User: Which surface of the target, a glutaredoxin-like protein from Streptomyces, does this nanobody cover?

Advisor: It covers one helix, the neighbouring strands and several loops, a mixture of polar and hydrophobic surface. The structures here are computed rather than measured, as is every verdict on whether a change strengthens, weakens or maintains binding.

User: The target sequence is MQGTLTMYSTTWCGYCRRLKSQLDREGISYVEINIEEDPQSAAFVEKANNGNQTVPTVLVVPPNGGENIVMTNPSLAQVKQALAI

The starting binder is EVQLVESGGGLVQAGGSLRLSCAASGFTVSRHIMTWYRQAPGKEREWVAAIITSTLPIYADSVKGRFTISRDNSKNTVYLQMNSLKPEDTAVYYCNVRIPRGATRLTHYWGQGTQVTVSS

Folding the sequences together gives this model.
């Protein structure tokens, strides 16, 4: 079972762009959700970040079961560890 | 084939409770973003509750403290417990899942909906 990666972002987020570039360079697939266009996702990011809409926030569904993982502004290394790659 | 089947709607007096169920097939509910939406007559469909991780449910402001989303992974089913119902909660309630299709796209899948009517 493959892990999945969802990135919550905005179109002008510098940290989001940096993380996306790192993921692209390593060939790591992800789905991106722009929270400005999705109220439910904005609410999720707020709850995950103590009331702030902090981006990037990522959701990882691990490859071999286990609890889904939410990380705020993670490093590439942290993302890879959560994906078990 | 992805399928979502809602049940548990009905007529209830204000202050009452209902529990909605969403039986899912074709995917595993614990691995996807599961959301309840509702649509009242003449209004746009709006999200009300979502469960993304087992420990991080989220709610629209209008239902916080009254509604609880949960899931039973052994039955591949998501629930919405609705307490302290108000006439303004009257709507068709839809179960929704967001599934990655292709490298970067999420596709929304919808059930048929279940009617909730709250009388004063």
């Amino acid at each position: 079972m493959q892990g999945t990666l969802t990135m919550y972002s905005t179109t002008w987020c510098g940290y989001c762009r940096r993380l996306k570039s790192q993921l692209d360079r390593e060939g790591i697939s992800y789905v991106e959700i722009n929270i400005e266009e999705d109220p439910q996702s904005a609410a999720f990011v707020e709850k995950a970040n103590n009331g702030n809409q902090t981006v990037p926030t990522v959701l990882v569904v691990p490859p071999n079961g286990g609890e889904n993982i939410v990380m705020t502004n993670p490093s590439l290394a942290q993302v890879k560890q959560a994906l078990a790659i | 084939e992805v399928q979502l089947v809602e049940s548990g709607g009905g007529l209830v007096q204000a202050g009452g409770s209902l529990r909605l169920s969403c039986a899912a097939s074709g995917f595993t509910v614990s691995r996807h973003i599961m959301t309840w939406y509702r649509q009242a007559p003449g209004k746009e469909r709006e999200w009300v509750a979502a469960i993304i991780t087992s420990t991080l449910p989220i709610y629209a402001d209008s239902v916080k403290g009254r509604f609880t989303i949960s899931r039973d992974n052994s039955k591949n089913t998501v629930y919405l417990q609705m307490n302290s119902l108000k006439p303004e909660d009257t709507a068709v309630y839809y179960c929704n899942v967001r599934i990655p299709r292709g490298a970067t796209r999420l596709t929304h899948y919808w059930g048929q909906g279940t009617q909730v009517t709250v009388s004063s």

Numbering runs sequentially along each chain, with no antibody scheme. Each mutant is built on the incumbent, the best design so far, and compared with it. What does Arg105Lys in the binder's CDR3 do?

Advisor: Arg105 only grazes the target's Val31. The mutant ranks level with the incumbent and is not kept. Lysine grazes the same residue, so this exchange of positive side chains seems to matter little.

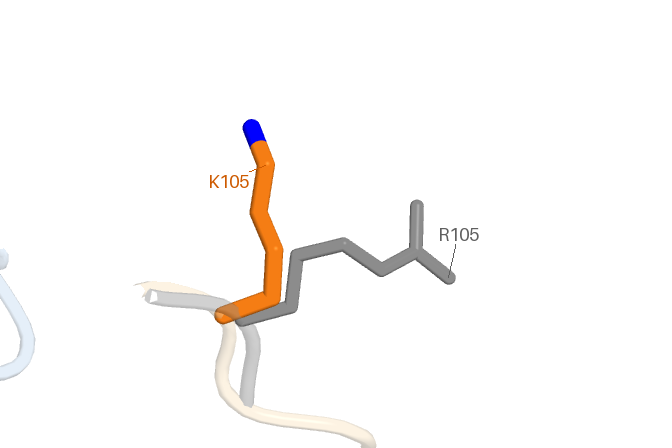
Arg105Lys, with the old side chain gray and the new one orange; target residues, blue in these close-ups, are too distant to appear. Each close-up shows one of several predicted models, with close polar atoms joined by dashes; the text follows the consensus of the predictions, so the two can differ.

User: What about Leu56Ile with Ile58Gln, in CDR2?

Advisor: Both original residues rest against Phe44 and Lys47 on the target's helix, and Ile58 also meets Gln40 and Ala43. The mutant ranks far lower, and no reliable binding arrangement is predicted. A polar glutamine may suit this largely nonpolar patch poorly, but the two replacements cannot be separated.

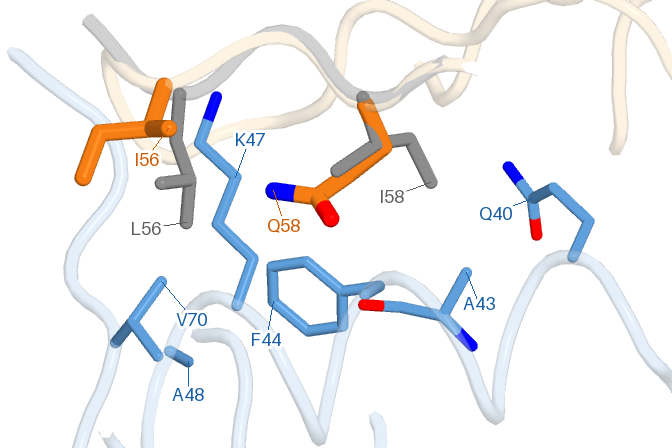
Leu56Ile and Ile58Gln, laid onto the incumbent's pose, with target Gln40, Ala43, Phe44, Lys47, Ala48 and Val70.

User: And Pro57Thr, between those two?

Advisor: The backbone of Pro57 hydrogen-bonds to the target's Lys47. This mutant ranks higher and becomes the incumbent. Threonine keeps that bond, while the binder's Pro100 shifts from target Val31 to Thr4. The contacts offer no clear explanation, though removing proline's ring may let the backbone settle more comfortably.

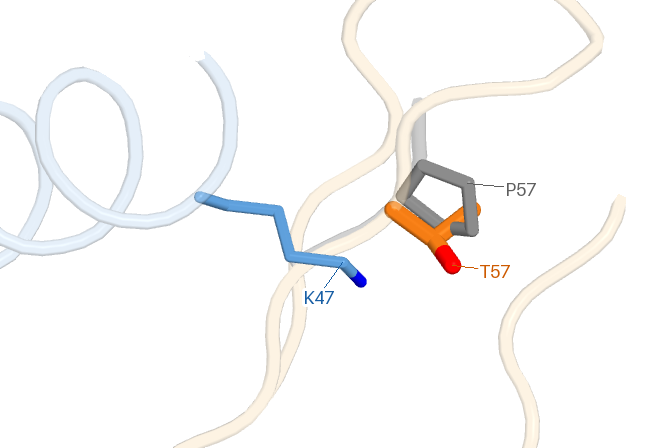
Pro57Thr beside target Lys47.

User: How does Thr35Leu fare?

Advisor: Thr35, in CDR1, lies against the target's Gln40 and hydrogen-bonds to it. The replacement ranks far lower. Leucine makes no lasting contact, and the binder's Ala50 contact and Arg98 hydrogen bond with Gln40 disappear, as does its Ser30 bond to target Asn68. Binder Tyr37 gains a bond to Gln40 and Arg98 now leans on it, evidently without compensating. The target's amide probably needs a small polar partner here.

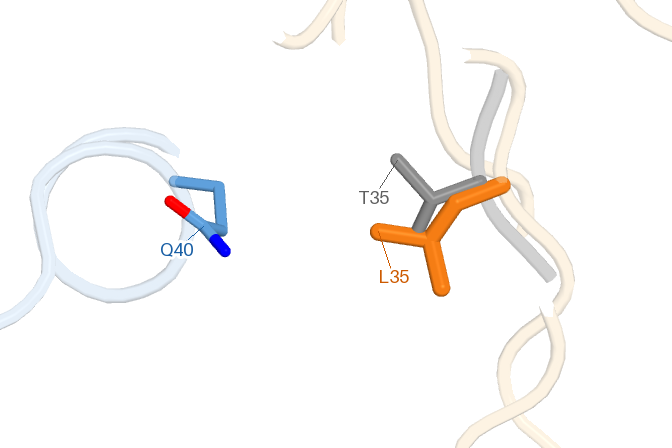
Thr35Leu beside target Gln40.

User: What happens with Ala50Leu and Leu106Phe together?

Advisor: Ala50 in CDR2 touches target Gln40, and Leu106 in CDR3 sits on the strand residues Val31 and Ile33. The pair ranks far lower. Leu50 still meets Gln40, to which binder Tyr37 now bonds, but Phe106 holds only Ile33, and binder Pro100 moves from Thr4 back to Val31. Both side chains grow, so crowding at either site is plausible.

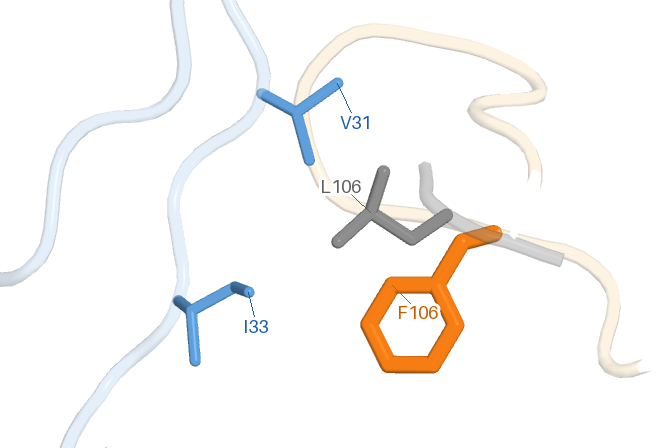
Leu106Phe with target Val31 and Ile33.

User: What does Thr104Asn do in CDR3?

Advisor: Thr104 just brushes the target's Tyr30 and Val31. With asparagine the design ranks higher and takes over as incumbent. Asn104 forms a backbone-to-backbone hydrogen bond with Tyr30, and its side chain bonds to the backbone of Glu32. The exposed edge of a strand offers unpaired backbone groups, and satisfying them probably secures the loop.

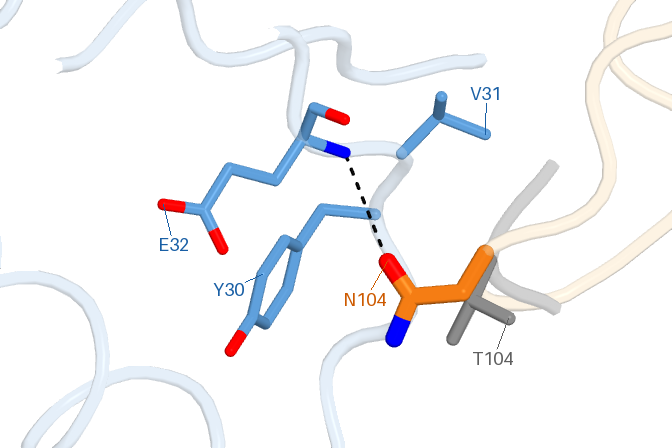
Thr104Asn with target Tyr30, Val31 and Glu32.

User: With Asn104 next door, what does Arg105Lys do?

Advisor: Arg105 still has only a glancing contact with target Val31. The ranking is essentially unchanged, and the incumbent stays. Lysine is just as peripheral, and the binder's Ile52 loses its contact with target Leu59 at no evident cost.

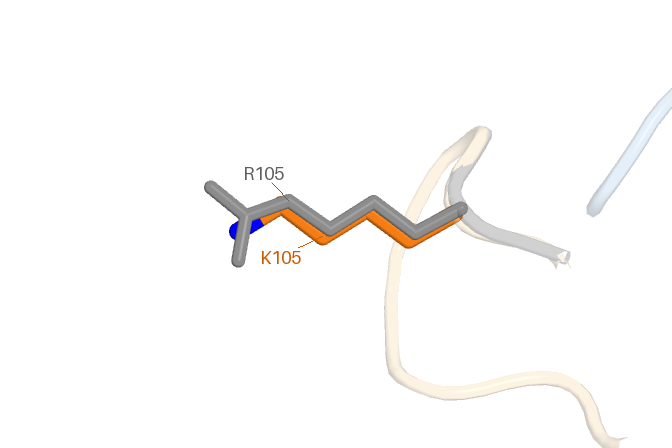
Arg105Lys, with no target residue near enough to draw.

User: And Thr57Val?

Advisor: Thr57 bonds through its backbone to target Lys47. Valine ranks about the same and is not adopted. It only skims Lys47, and contacts lapse between binder Ile52 and target Leu59 and between binder Ile58 and target Gln40. Neither threonine's hydroxyl nor the backbone bond appears essential.

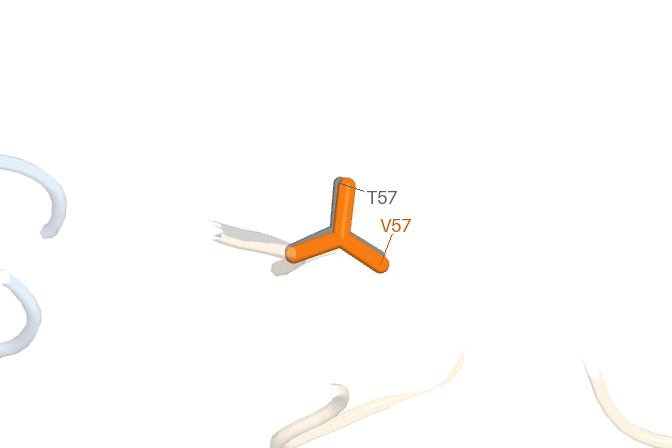
Thr57Val, with no target residue within drawing distance.

User: What about Ile58Arg on its own?

Advisor: Ile58 nestles among the target's Gln40, Ala43, Phe44 and Lys47. This mutant ranks far lower, and the prediction finds no trustworthy placement for it. Arginine would bring a long, positive side chain into a snug site beside a lysine. Together with the earlier glutamine mutant, this suggests that the position needs a compact hydrophobic residue.

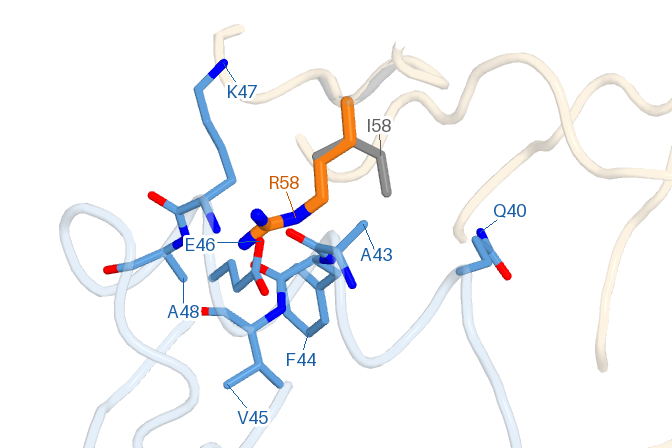
Ile58Arg, laid onto the incumbent's pose, with target Gln40 and Ala43 through Ala48.

User: How do Arg98Gln and Leu106Thr do as a pair?

Advisor: Arg98 in CDR3 forms a salt bridge with target Asp38 and hydrogen bonds with Gln40 and Ser41, while Leu106 covers Val31 and Ile33. Together the replacements rank far lower. Gln98 hardly reaches Gln40, and Thr106 hardly reaches Val31. Binder Tyr37 gains a bond to Gln40, but Thr35 no longer presses against it. A charge pair and a hydrophobic contact vanish at once, and either loss could be responsible.

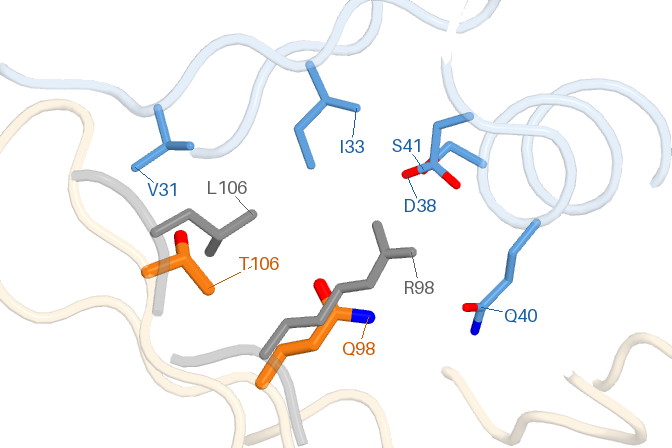
Arg98Gln and Leu106Thr with target Val31, Ile33, Asp38, Gln40 and Ser41.

User: And Ser30Arg with Arg98Pro?

Advisor: Ser30 in CDR1 makes a backbone hydrogen bond to target Asn68, and Arg98 engages Asp38, Gln40 and Ser41. The result ranks lower. Arg30 retains the Asn68 bond and adds bonds to the backbone of target Gly65 and Gly66. Pro98 has no stable partner, and packing is lost between binder Thr35 and target Gln40 and between binder Trp47 and target Pro39. Losing Arg98 is the likelier cause, although it is never changed alone.

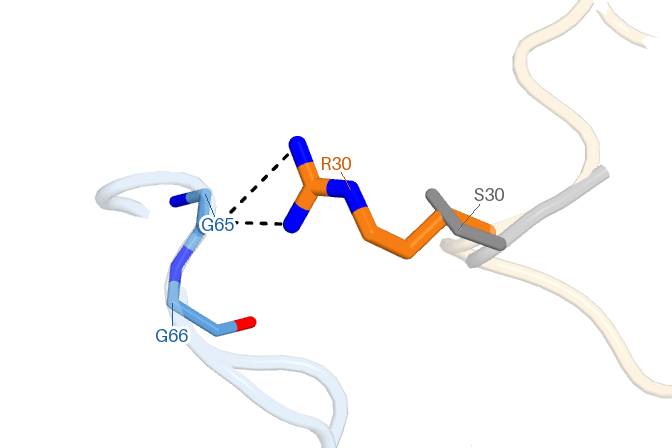
Ser30Arg with target Gly65 and Gly66.

User: What does Thr57Ser give?

Advisor: Thr57 has its backbone bond to target Lys47. The mutant ranks on a par with the incumbent, which remains in place. Serine, like valine, makes only faint contact with Lys47. Since all three residues perform alike, the earlier gain probably comes from removing proline.

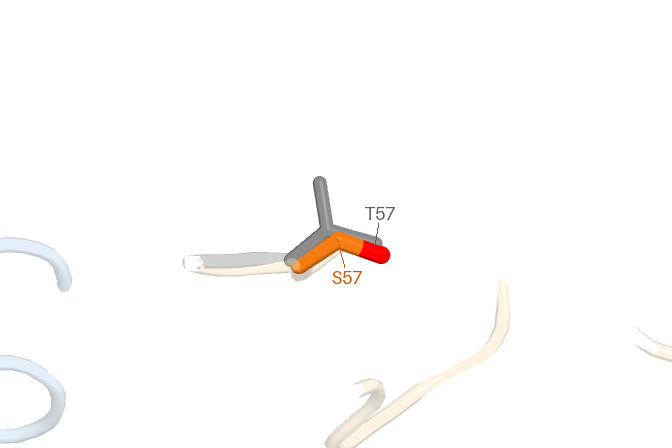
Thr57Ser, with no target residue close enough to show.

User: What about His32Asn and Ile33Val in the binder's CDR1?

Advisor: His32 grazes target Asn68, and the binder's Ile33 rests on target Leu59. The mutant ranks higher, and both replacements enter the incumbent. Asn32 still grazes Asn68, while Val33 lightly touches target Tyr8, Gln40 and Leu59. These contacts do not explain the gain. Smaller side chains might ease the fit, but neither can be credited individually.

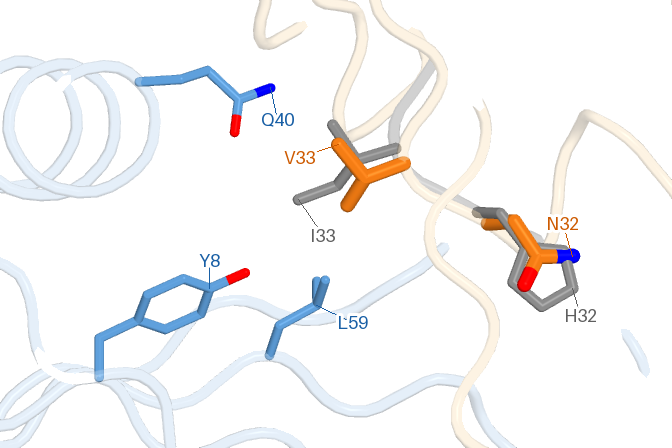
His32Asn and Ile33Val with target Tyr8, Gln40 and Leu59.

User: How does Arg31Lys compare?

Advisor: Arg31 in CDR1 lies along target Met1 and Val61 and hydrogen-bonds to the backbone of Gln2 and Pro62. Lysine ranks lower. It keeps Val61 but turns toward Gly65, bonding to the backbone there and at Gly66. Charge alone seems insufficient: arginine's broad guanidinium group can bridge two stretches of target backbone in a way that lysine apparently cannot.

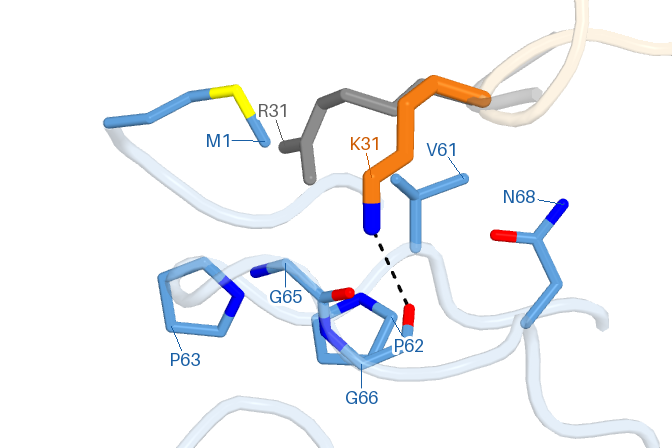
Arg31Lys with target Met1, Val61, Pro62, Pro63, Gly65, Gly66 and Asn68.

User: And Arg105Lys on the present incumbent?

Advisor: Arg105 continues to skim target Val31. The ranking holds steady, so arginine stays. Lysine makes the same marginal contact, which suggests that the target cannot tell these two residues apart here.

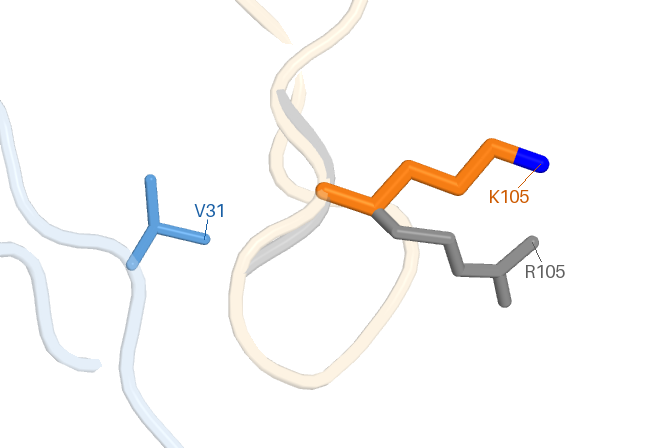
Arg105Lys near target Val31.

User: What does Pro100Gly do?

Advisor: Pro100 in CDR3 sits against the target's Thr4. With glycine, the design ranks lower. Gly100 has no persistent contact, and the backbone bond between binder Asn104 and target Tyr30 is lost too. Proline probably both supplies a packing surface and stiffens the loop, holding it against the strand.

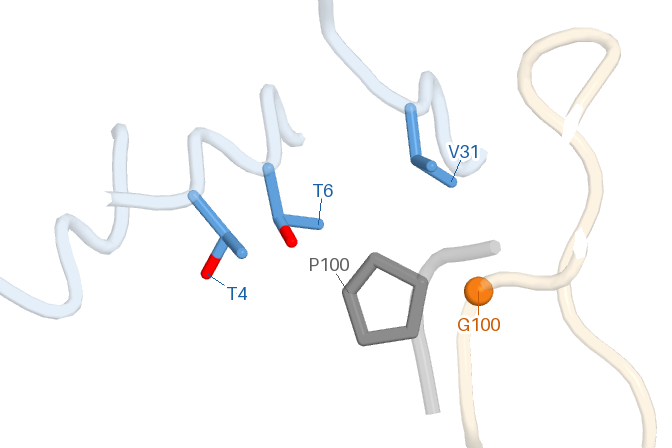
Pro100Gly with target Thr4, Thr6 and Val31.

User: And Leu56Val?

Advisor: Leu56 contacts target Phe44 and Lys47. The mutant ranks about even and is not carried forward. Valine keeps only Phe44; elsewhere, binder Tyr37 gains a bond to target Gln40 and binder Ser54 loses its backbone bond to Glu67. A smaller hydrophobic residue seems adequate, which casts more suspicion on Ile58Gln in the earlier pair, although Leu56Ile is untested alone.

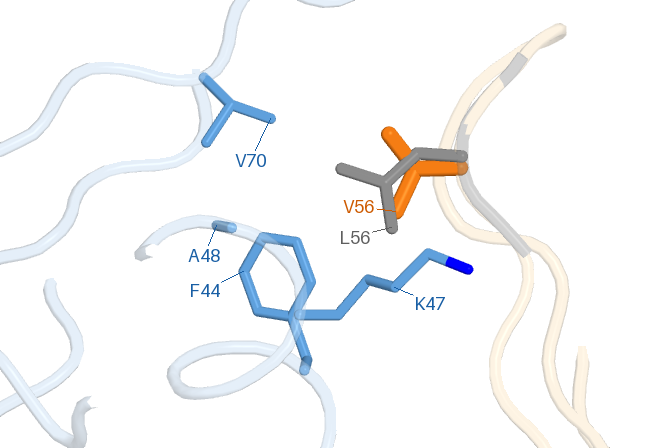
Leu56Val with target Phe44, Lys47, Ala48 and Val70.

User: What about Arg31Ile with Gly102Leu?

Advisor: Arg31 packs against target Met1 and Val61 and bonds to Gln2 and Pro62, while Gly102 in CDR3 just brushes Tyr30 and Val31. This combination ranks lower. Ile31 preserves the packing without the hydrogen bonds, and Leu102 finds no steady partner. Binder Ser30 loses its bond to target Asn68, and Asn104 trades its backbone pairing with target Tyr30 for a side-chain bond and packing. The missing arginine bonds would fit the lysine result, but Leu102 may also disturb its loop.

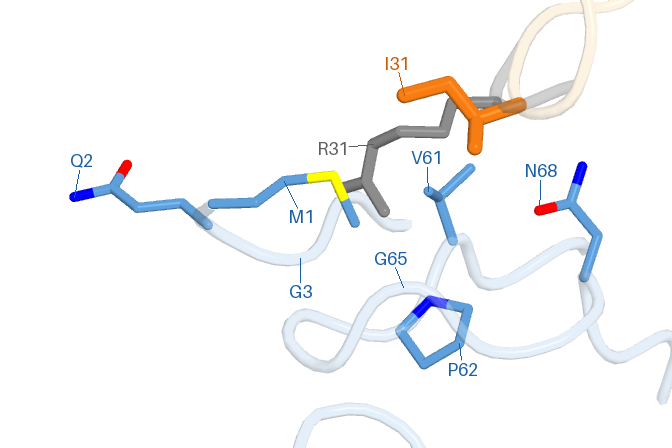
Arg31Ile with target Met1, Gln2, Gly3, Val61, Pro62, Gly65 and Asn68.

User: Which design is best overall?

Advisor: The one carrying His32Asn, Ile33Val, Pro57Thr and Thr104Asn. It ranks far higher than the start, and its interface is predicted with confidence.

Its sequence is EVQLVESGGGLVQAGGSLRLSCAASGFTVSRNVMTWYRQAPGKEREWVAAIITSTLTIYADSVKGRFTISRDNSKNTVYLQMNSLKPEDTAVYYCNVRIPRGANRLTHYWGQGTQVTVSS

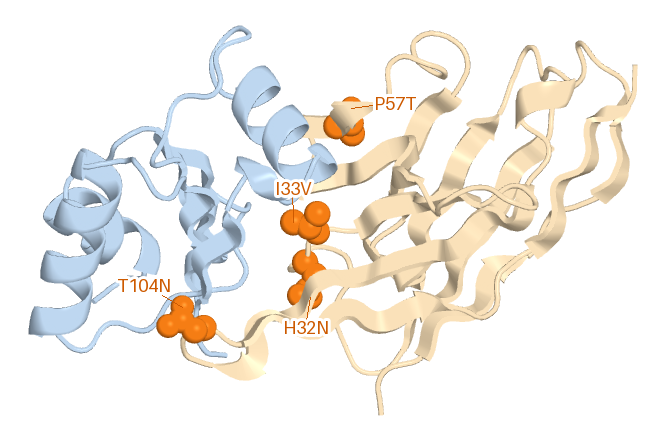
The whole final complex, with the target pale blue, the binder pale orange and the side chains that differ from the start as orange spheres.

User: So what does this target want from a binder?

Advisor: On the target's helix, the predictions favor a compact hydrophobic residue at binder position 58 and leucine or valine at 56, both against Phe44. Target Gln40 is enclosed by the binder's small polar Thr35, small Ala50 and framework Trp47, and by Arg98, which also pairs with target Asp38.

Along the target's strands, they favor Pro100 on Thr4, Asn104 at the backbone of Tyr30, and Leu106 across Val31 and Ile33. At the target's loops, they favor arginine at binder position 31, bridging Gln2 and Pro62. The smaller Asn32 and Val33 help as a pair, while binder position 57 accepts threonine, valine or serine, and 105 takes arginine or lysine.

The predictions argue against arginine at binder position 58, leucine at 35, lysine at 31, glycine at 100 and proline at 57. Removing Arg98, making 58 polar, enlarging Ala50 and resizing Leu106 also look risky, though that evidence comes only from paired replacements.